Interviewer: A tryptophan sits in a loop at this site on Blc, a bacterial outer membrane lipoprotein. The target sequence is: MEPPLQVVSRVDINKYLGRWYEIARYPNWFQENCYAVTADYKLAEDGYSIEVINRCKDRQLNGEVREAEGIAHIVDSNTNAKLKVSFFWPFFGSYWIINIGENYEYAVVSEPKRQYLWILSREPYMEESKYNKLIKSLANRNFDVSLIRATPQK

The starting minibinder, 69 residues long, is: MELVDVLDRVDFNGKIYEGEIEPPEEFVEKKGLVPSFEEFLKSQFKGYKVKAFLSRENGKPVLSVKIEK

Computed backbone of the complex, before any changes:
Amino acid sequence: MEPPLQVVSRVDINKYLGRWYEIARYPNWFQENCYAVTADYKLAEDGYSIEVINRCKDRQLNGEVREAEGIAHIVDSNTNAKLKVSFFWPFFGSYWIINIGENYEYAVVSEPKRQYLWILSREPYMEESKYNKLIKSLANRNFDVSLIRATPQK
Amino acid sequence: MELVDVLDRVDFNGKIYEGEIEPPEEFVEKKGLVPSFEEFLKSQFKGYKVKAFLSRENGKPVLSVKIEK
Repeated sequence: MEPPLQVVSRVDINKYLGRWYEIARYPNWFQENCYAVTADYKLAEDGYSIEVINRCKDRQLNGEVREAEGIAHIVDSNTNAKLKVSFFWPFFGSYWIINIGENYEYAVVSEPKRQYLWILSREPYMEESKYNKLIKSLANRNFDVSLIRATPQK
Repeated sequence: MELVDVLDRVDFNGKIYEGEIEPPEEFVEKKGLVPSFEEFLKSQFKGYKVKAFLSRENGKPVLSVKIEK
């Protein structure tokens, strides 16, 4: 039995907004053949919903843009690190921020069952030593790091 | 039920997904949502054959999804 997945103790959601580049992920059904993956988060006009735009290049770095638009909500105001995301109502997925850089320069996202994993950066790259430290941390938190695949950005 | 949880049980060995969920009552009641959901899935699975439909199992609605390459 794996211990419950812990999230970061507090996220300033305003600092979390903007563009994230995906550095690596677990393989998943909706990102098959996705290259140069980005996620853009913007506060909606209601002041509390988060507009989500996920983009990638299909099959190759210079491929056609694939785009998915969704909406996210914070479901735990104590941390702001547990969100739910929907790309088609009424279906939601869990979005848990489980690690974040002191300056919001990187983030690690998963969900309660550890079936999804994303390593995100404000830049389309991550320094190797930092990346390796994150991988070691994830292994110690019951993630199967052998499943992690780097996401080409250039 | 979360869509991600349902579709995460899919094994893509052999390039086929088939899954069933019990949809929320409101999803069944609103007309056009199943065709719209099918079109959404087609947009996410470009190059795949996608079908979504409602059926009944022991009198209960069942949303079926088939995705194949």

How do they meet?

Designer: All structures and binding effects here are computed predictions, not measurements. That tryptophan, target Trp29, lies against binder Leu7, Phe12 and Phe45. The binder's helices cover a hydrophobic target loop running from Phe87 to Phe91.

Interviewer: Is Phe37Tyr a help, a hindrance, or neither?

Designer: A predicted hindrance. Binder Phe37, in the second helix, rests against target Phe88 and Phe91. The mutant has no reliable placement, so any cost of burying its hydroxyl is conjecture.

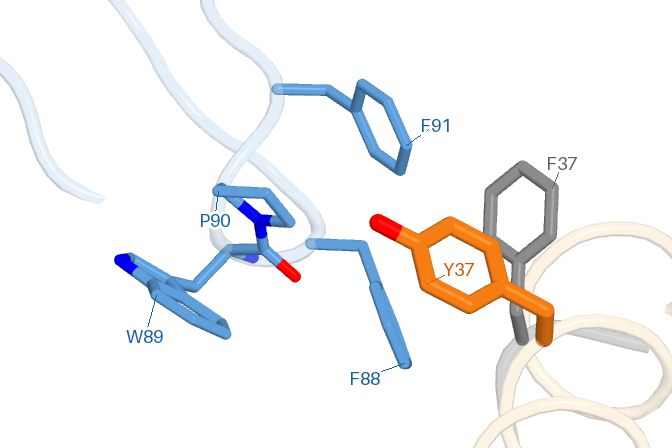
Phe37Tyr overlaid on the earlier pose, with the old side chain gray, the new one orange, and target Phe88, Trp89, Pro90 and Phe91 blue. Dashes in these pictures mark polar contacts in a single prediction; the discussion ignores those that don't recur across predictions.

Interviewer: Would Asp8Gln lose grip on the target?

Designer: No, its predicted grip tightens greatly, and it becomes the working design. Both side chains, on the first strand, only graze target Trp29. Elsewhere, binder Tyr17 gains contact with target Asn28 and hydrogen-bonds to target Glu32. Binder Tyr48 and Lys69 release Glu32, and binder Gln44 loses its backbone hydrogen bond to target Arg66. The benefit may come from this rearrangement.

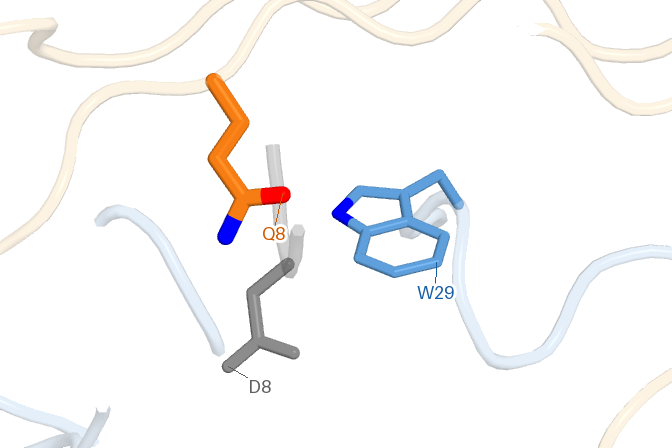
Asp8Gln beside target Trp29, with the old binder overlaid on the new pose.

Interviewer: Is Gly19Glu likely to hurt the interaction?

Designer: Yes, badly, by prediction. Binder Gly19, in the second strand, has no lasting target contact, and the mutant finds no convincing pose. Contacts don't explain this; perhaps the fold lacks room for glutamate.

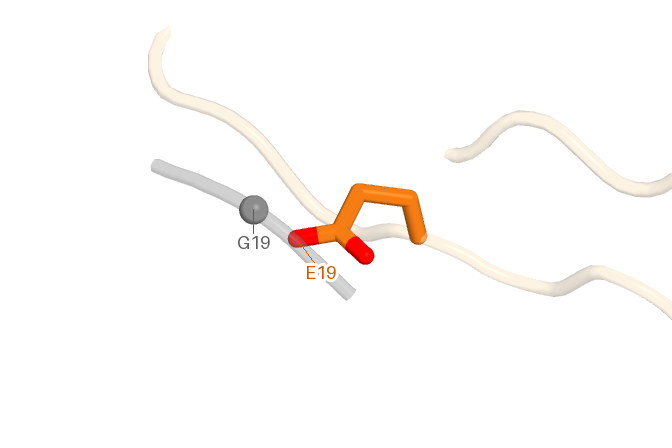
Gly19Glu overlaid on the earlier pose, with no target residue near enough to draw.

Interviewer: What is your verdict on Phe40Tyr?

Designer: A large predicted hindrance. Binder Phe40, in the second helix, nestles against target Phe87 and Phe88, and the mutant cannot be placed confidently. A hydroxyl may be unwelcome among those nonpolar rings.

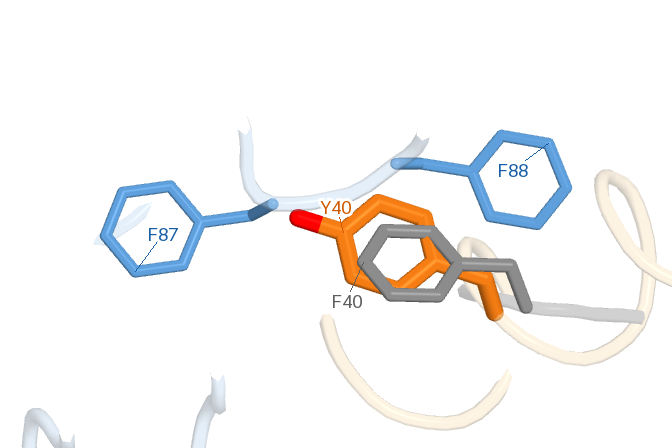
Phe40Tyr with target Phe87 and Phe88.

Interviewer: Would Asp5Lys loosen the grip?

Designer: No, the modelled grip tightens, so the working design now carries Asp8Gln+Asp5Lys. Binder Asp5, in a loop, pairs with target Lys113 in the starting design, but once Gln8 is present neither aspartate nor lysine holds a steady contact. Direct contacts leave the gain unexplained.

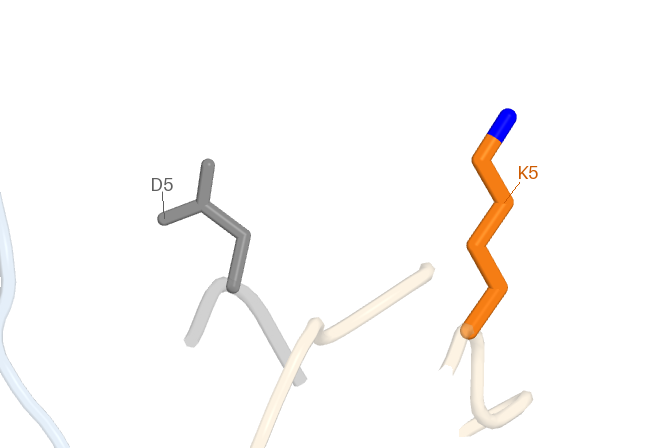
Asp5Lys with the old binder overlaid on the new pose and no target residue near enough to draw.

Interviewer: Is Lys69Ser likely to do harm?

Designer: Yes, severe harm is predicted. The binder's terminal Lys69 forms a salt bridge with target Asp58 and leans on target Arg59 despite their like charges. Serine instead touches and hydrogen-bonds to target Arg66 in a different pose, suggesting that the salt bridge helps position the binder.

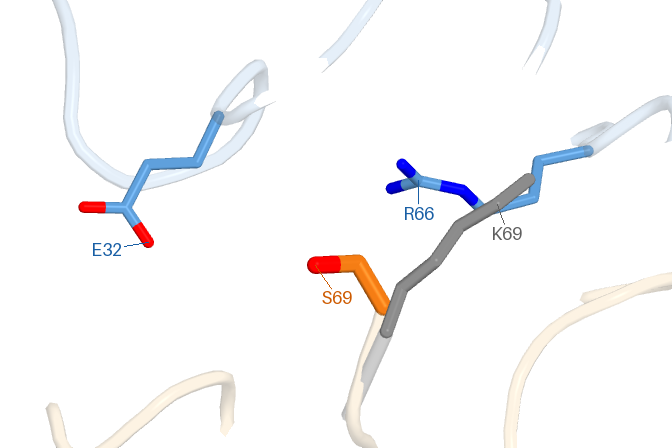
Lys69Ser near target Glu32 and Arg66, with the old binder overlaid on the new pose.

Interviewer: Does Phe37Tyr help or hinder in the present working design?

Designer: Neither, really, in the prediction. Tyrosine keeps phenylalanine's contacts with target Phe88 and Phe91, while binder Pro24 picks up target Trp89. The earlier penalty apparently depends on the surrounding sequence. Phe37 stays.

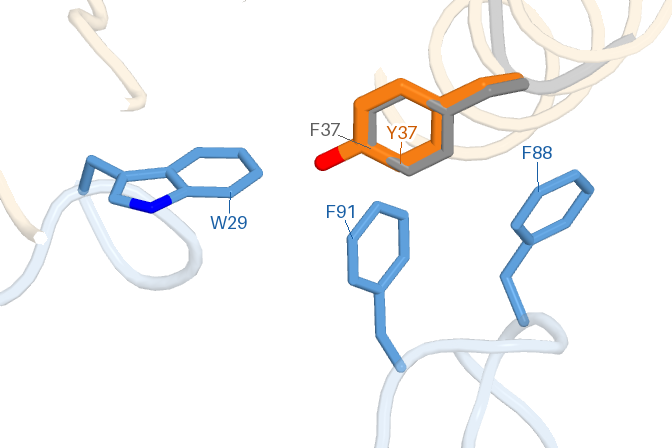
Phe37Tyr with target Trp29, Phe88 and Phe91.

Interviewer: Would the Tyr48Leu mutant lose grip?

Designer: Yes, its computed grip loosens. Binder Tyr48, in a loop, hydrogen-bonds to target Asn33 and Asp58. Leucine cannot make those bonds and merely brushes target Arg59, which probably explains the loss. Binder Lys69 also stops resting on Arg59, although binder Gln44 regains its backbone bond to target Arg66.

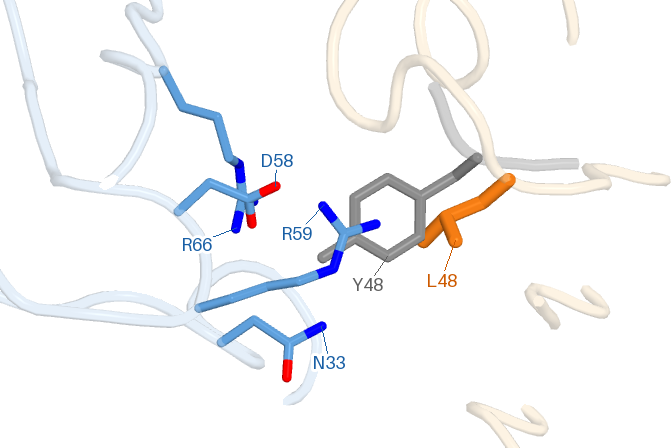
Tyr48Leu with target Asn33, Asp58, Arg59 and Arg66.

Interviewer: Should we expect Asn13Tyr to hurt?

Designer: Yes, it is predicted to hurt greatly. Binder Asn13, in a loop, only skims target Asn33, and the mutant has no dependable pose. So light a contact doesn't account for the drop; asparagine may support the loop's shape.

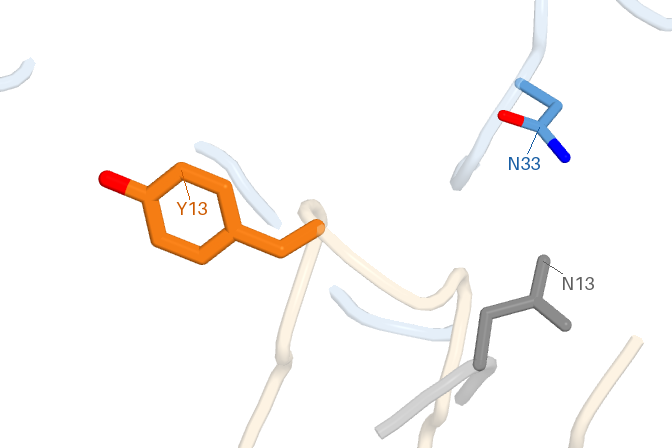
Asn13Tyr overlaid on the earlier pose beside target Asn33.

Interviewer: Tyr48Arg: help, hindrance, or neither?

Designer: Neither, as modelled, so Tyr48 stays. Arginine replaces tyrosine's hydrogen bonds with a salt bridge to target Asp58, but brings positive charge near target Arg59 and Arg66. Binder Lys69 trades its packing and charge repulsion with Arg59 for a backbone hydrogen bond. Taken with leucine, this suggests that a polar link to Asp58 matters.

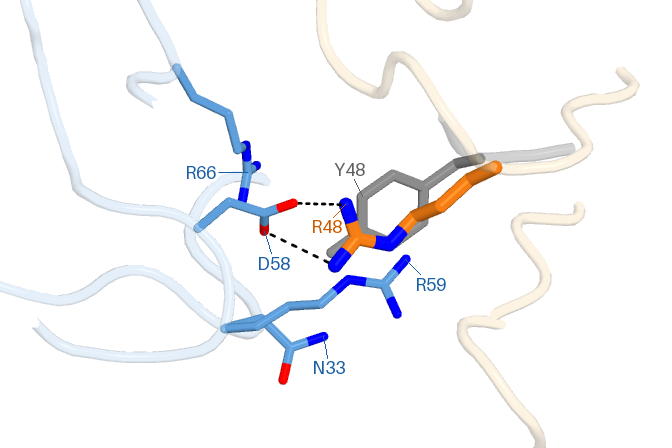
Tyr48Arg with target Asn33, Asp58, Arg59 and Arg66.

Interviewer: Would Phe37Ala weaken the hold?

Designer: Yes, the predicted hold weakens sharply. Alanine removes the ring that meets target Phe88 and Phe91, and no trustworthy pose emerges. Since tyrosine is tolerated in this same working design, bulk seems important here.

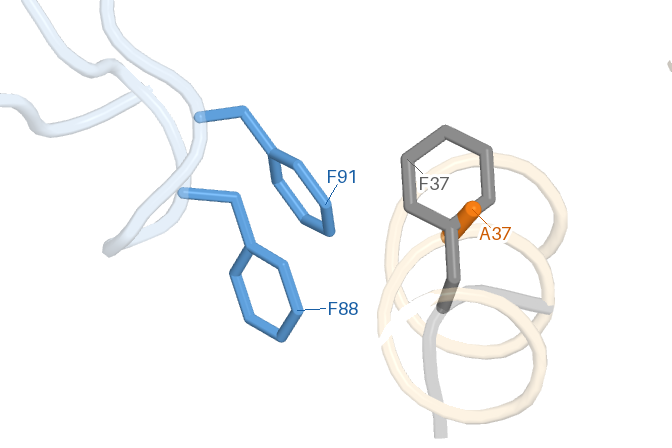
Phe37Ala with target Phe88 and Phe91.

Interviewer: Is Phe40Met likely to hurt?

Designer: No, predicted binding stays about the same, and Phe40 is retained. Methionine keeps contact with target Phe88 but loses target Phe87, while binder Ser36 settles against Phe88. Given tyrosine's earlier result, being nonpolar may matter more here than being aromatic.

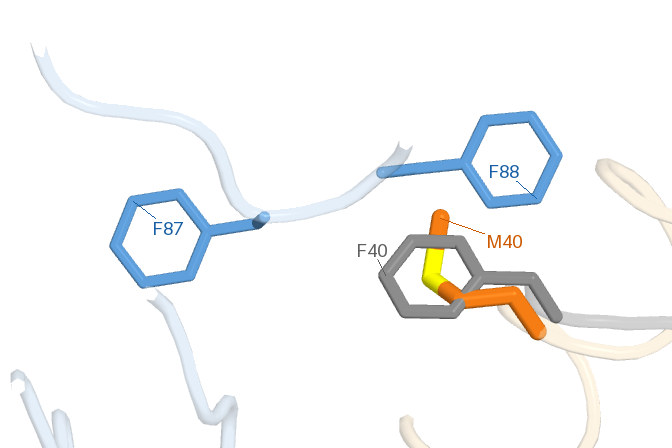
Phe40Met with target Phe87 and Phe88.

Interviewer: How do you judge Val10Asn?

Designer: A major hindrance, by prediction. Binder Val10, on the first strand, presses against target Trp29, whereas asparagine only grazes target Pro27, Asn28 and Gln115. The pose shifts, and binder Lys15 and Tyr17 lose their polar bonds to target Glu32. New contacts along the target's hydrophobic loop apparently cannot compensate.

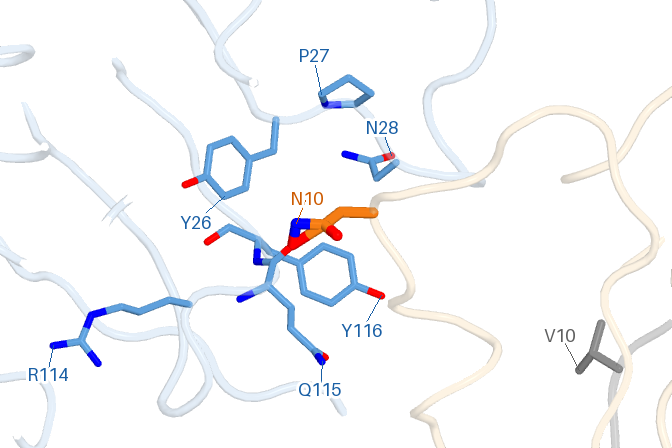
Val10Asn near target Pro27, Asn28 and Gln115, with the old binder overlaid on the new pose.

Interviewer: Would Tyr17Arg lose grip?

Designer: Yes, its grip is expected to loosen. Binder Tyr17, on the second strand, lies against target Asn28, Trp29 and Glu32 and hydrogen-bonds to that glutamate. Arginine keeps the first two contacts and forms a salt bridge with Glu32. Charge pairing seems a poor substitute for the fit of the ring and its hydroxyl.

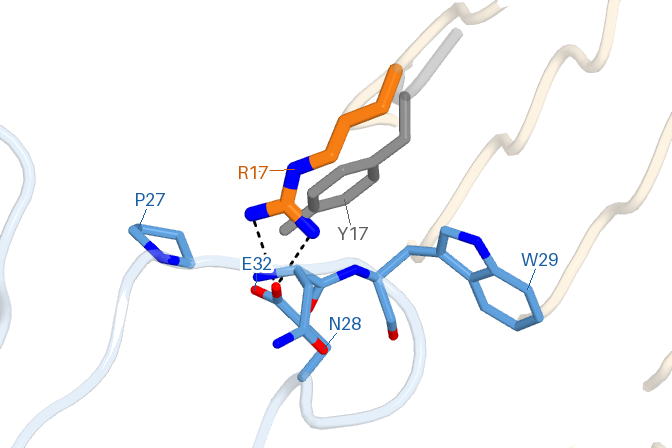
Tyr17Arg with target Pro27, Asn28, Trp29 and Glu32.

Interviewer: Is Phe12Arg likely to damage the interaction?

Designer: Yes, heavily, in the prediction. Binder Phe12, on the first strand, rests on target Glu32 in the working design. Arginine finds no lasting partner despite its complementary charge. The binder shifts, gaining contacts with target Phe88, Phe91 and Arg66, but its Val10 leaves target Trp29, its Tyr17 leaves target Asn28, and its Tyr48 loses the bond to target Asp58. The ring may help seat this whole face.

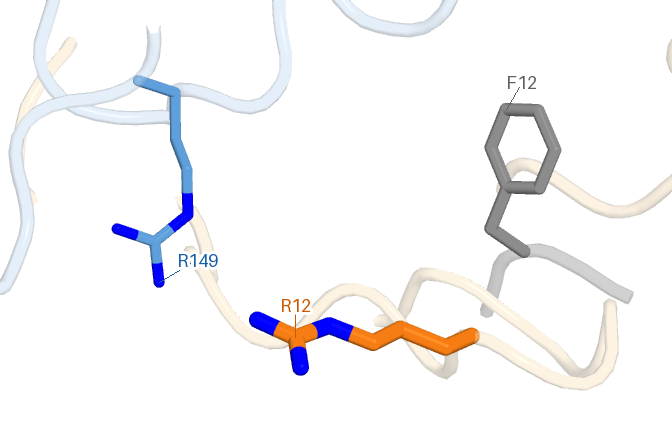
Phe12Arg near target Arg149, with the old binder overlaid on the new pose.

Interviewer: Is Ser36Leu a help or a hindrance?

Designer: Neither, as computed, so Ser36 stays. Serine and leucine alike only brush target Phe88 from the second helix, so the extra hydrophobic bulk appears to find little to hold.

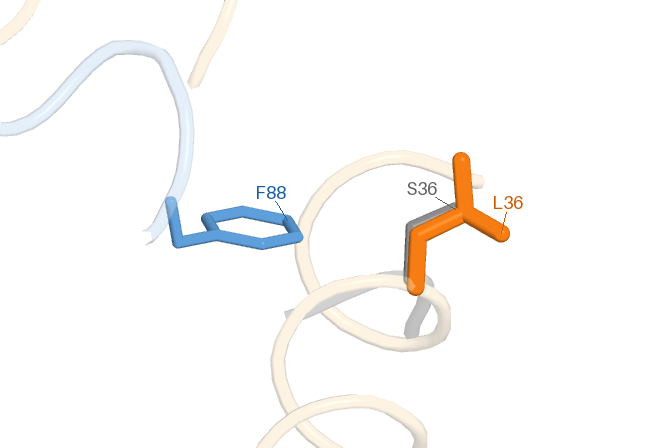
Ser36Leu with target Phe88.

Interviewer: Which design comes out best?

Designer: Asp8Gln+Asp5Lys, which is predicted to bind far better than the start and has a confidently modelled interface. Its sequence is: MELVKVLQRVDFNGKIYEGEIEPPEEFVEKKGLVPSFEEFLKSQFKGYKVKAFLSRENGKPVLSVKIEK

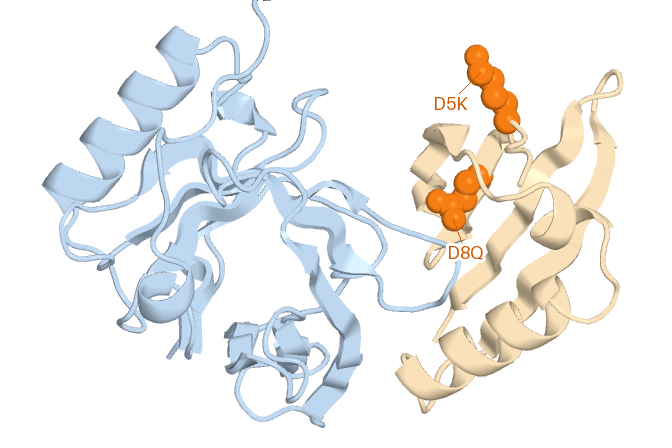
The whole final complex, with the target pale blue, the binder pale orange, and the Asp8Gln+Asp5Lys side chains as orange spheres.

Interviewer: What does this target want from a binder?

Designer: The predictions favor nonpolar cover over two patches. Binder Val10, Tyr17, Leu41, Phe45 and Ile67 surround target Trp29, while binder Ile21, Pro24, Phe27, Phe37 and Phe40 cover the target loop from Phe87 to Phe91. Binder position 37 appears to need bulk, and position 40 a nonpolar side chain such as phenylalanine or methionine.

Around these patches, they favor binder Phe12 and Tyr17 against target Glu32, with Lys15 supplying a salt bridge. Target Asp58 is best met by binder Lys69 and by tyrosine or arginine at 48. Binder Gln8 and Lys5 are favored despite having little or no direct contact.

They argue against asparagine at binder position 10, arginine at 12 or 17, alanine at 37, tyrosine at 40, and side chains at 48 or 69 that give up the link to Asp58. They also favor leaving binder Gly19 and Asn13 alone, since a residue that scarcely meets the target can still be costly to change.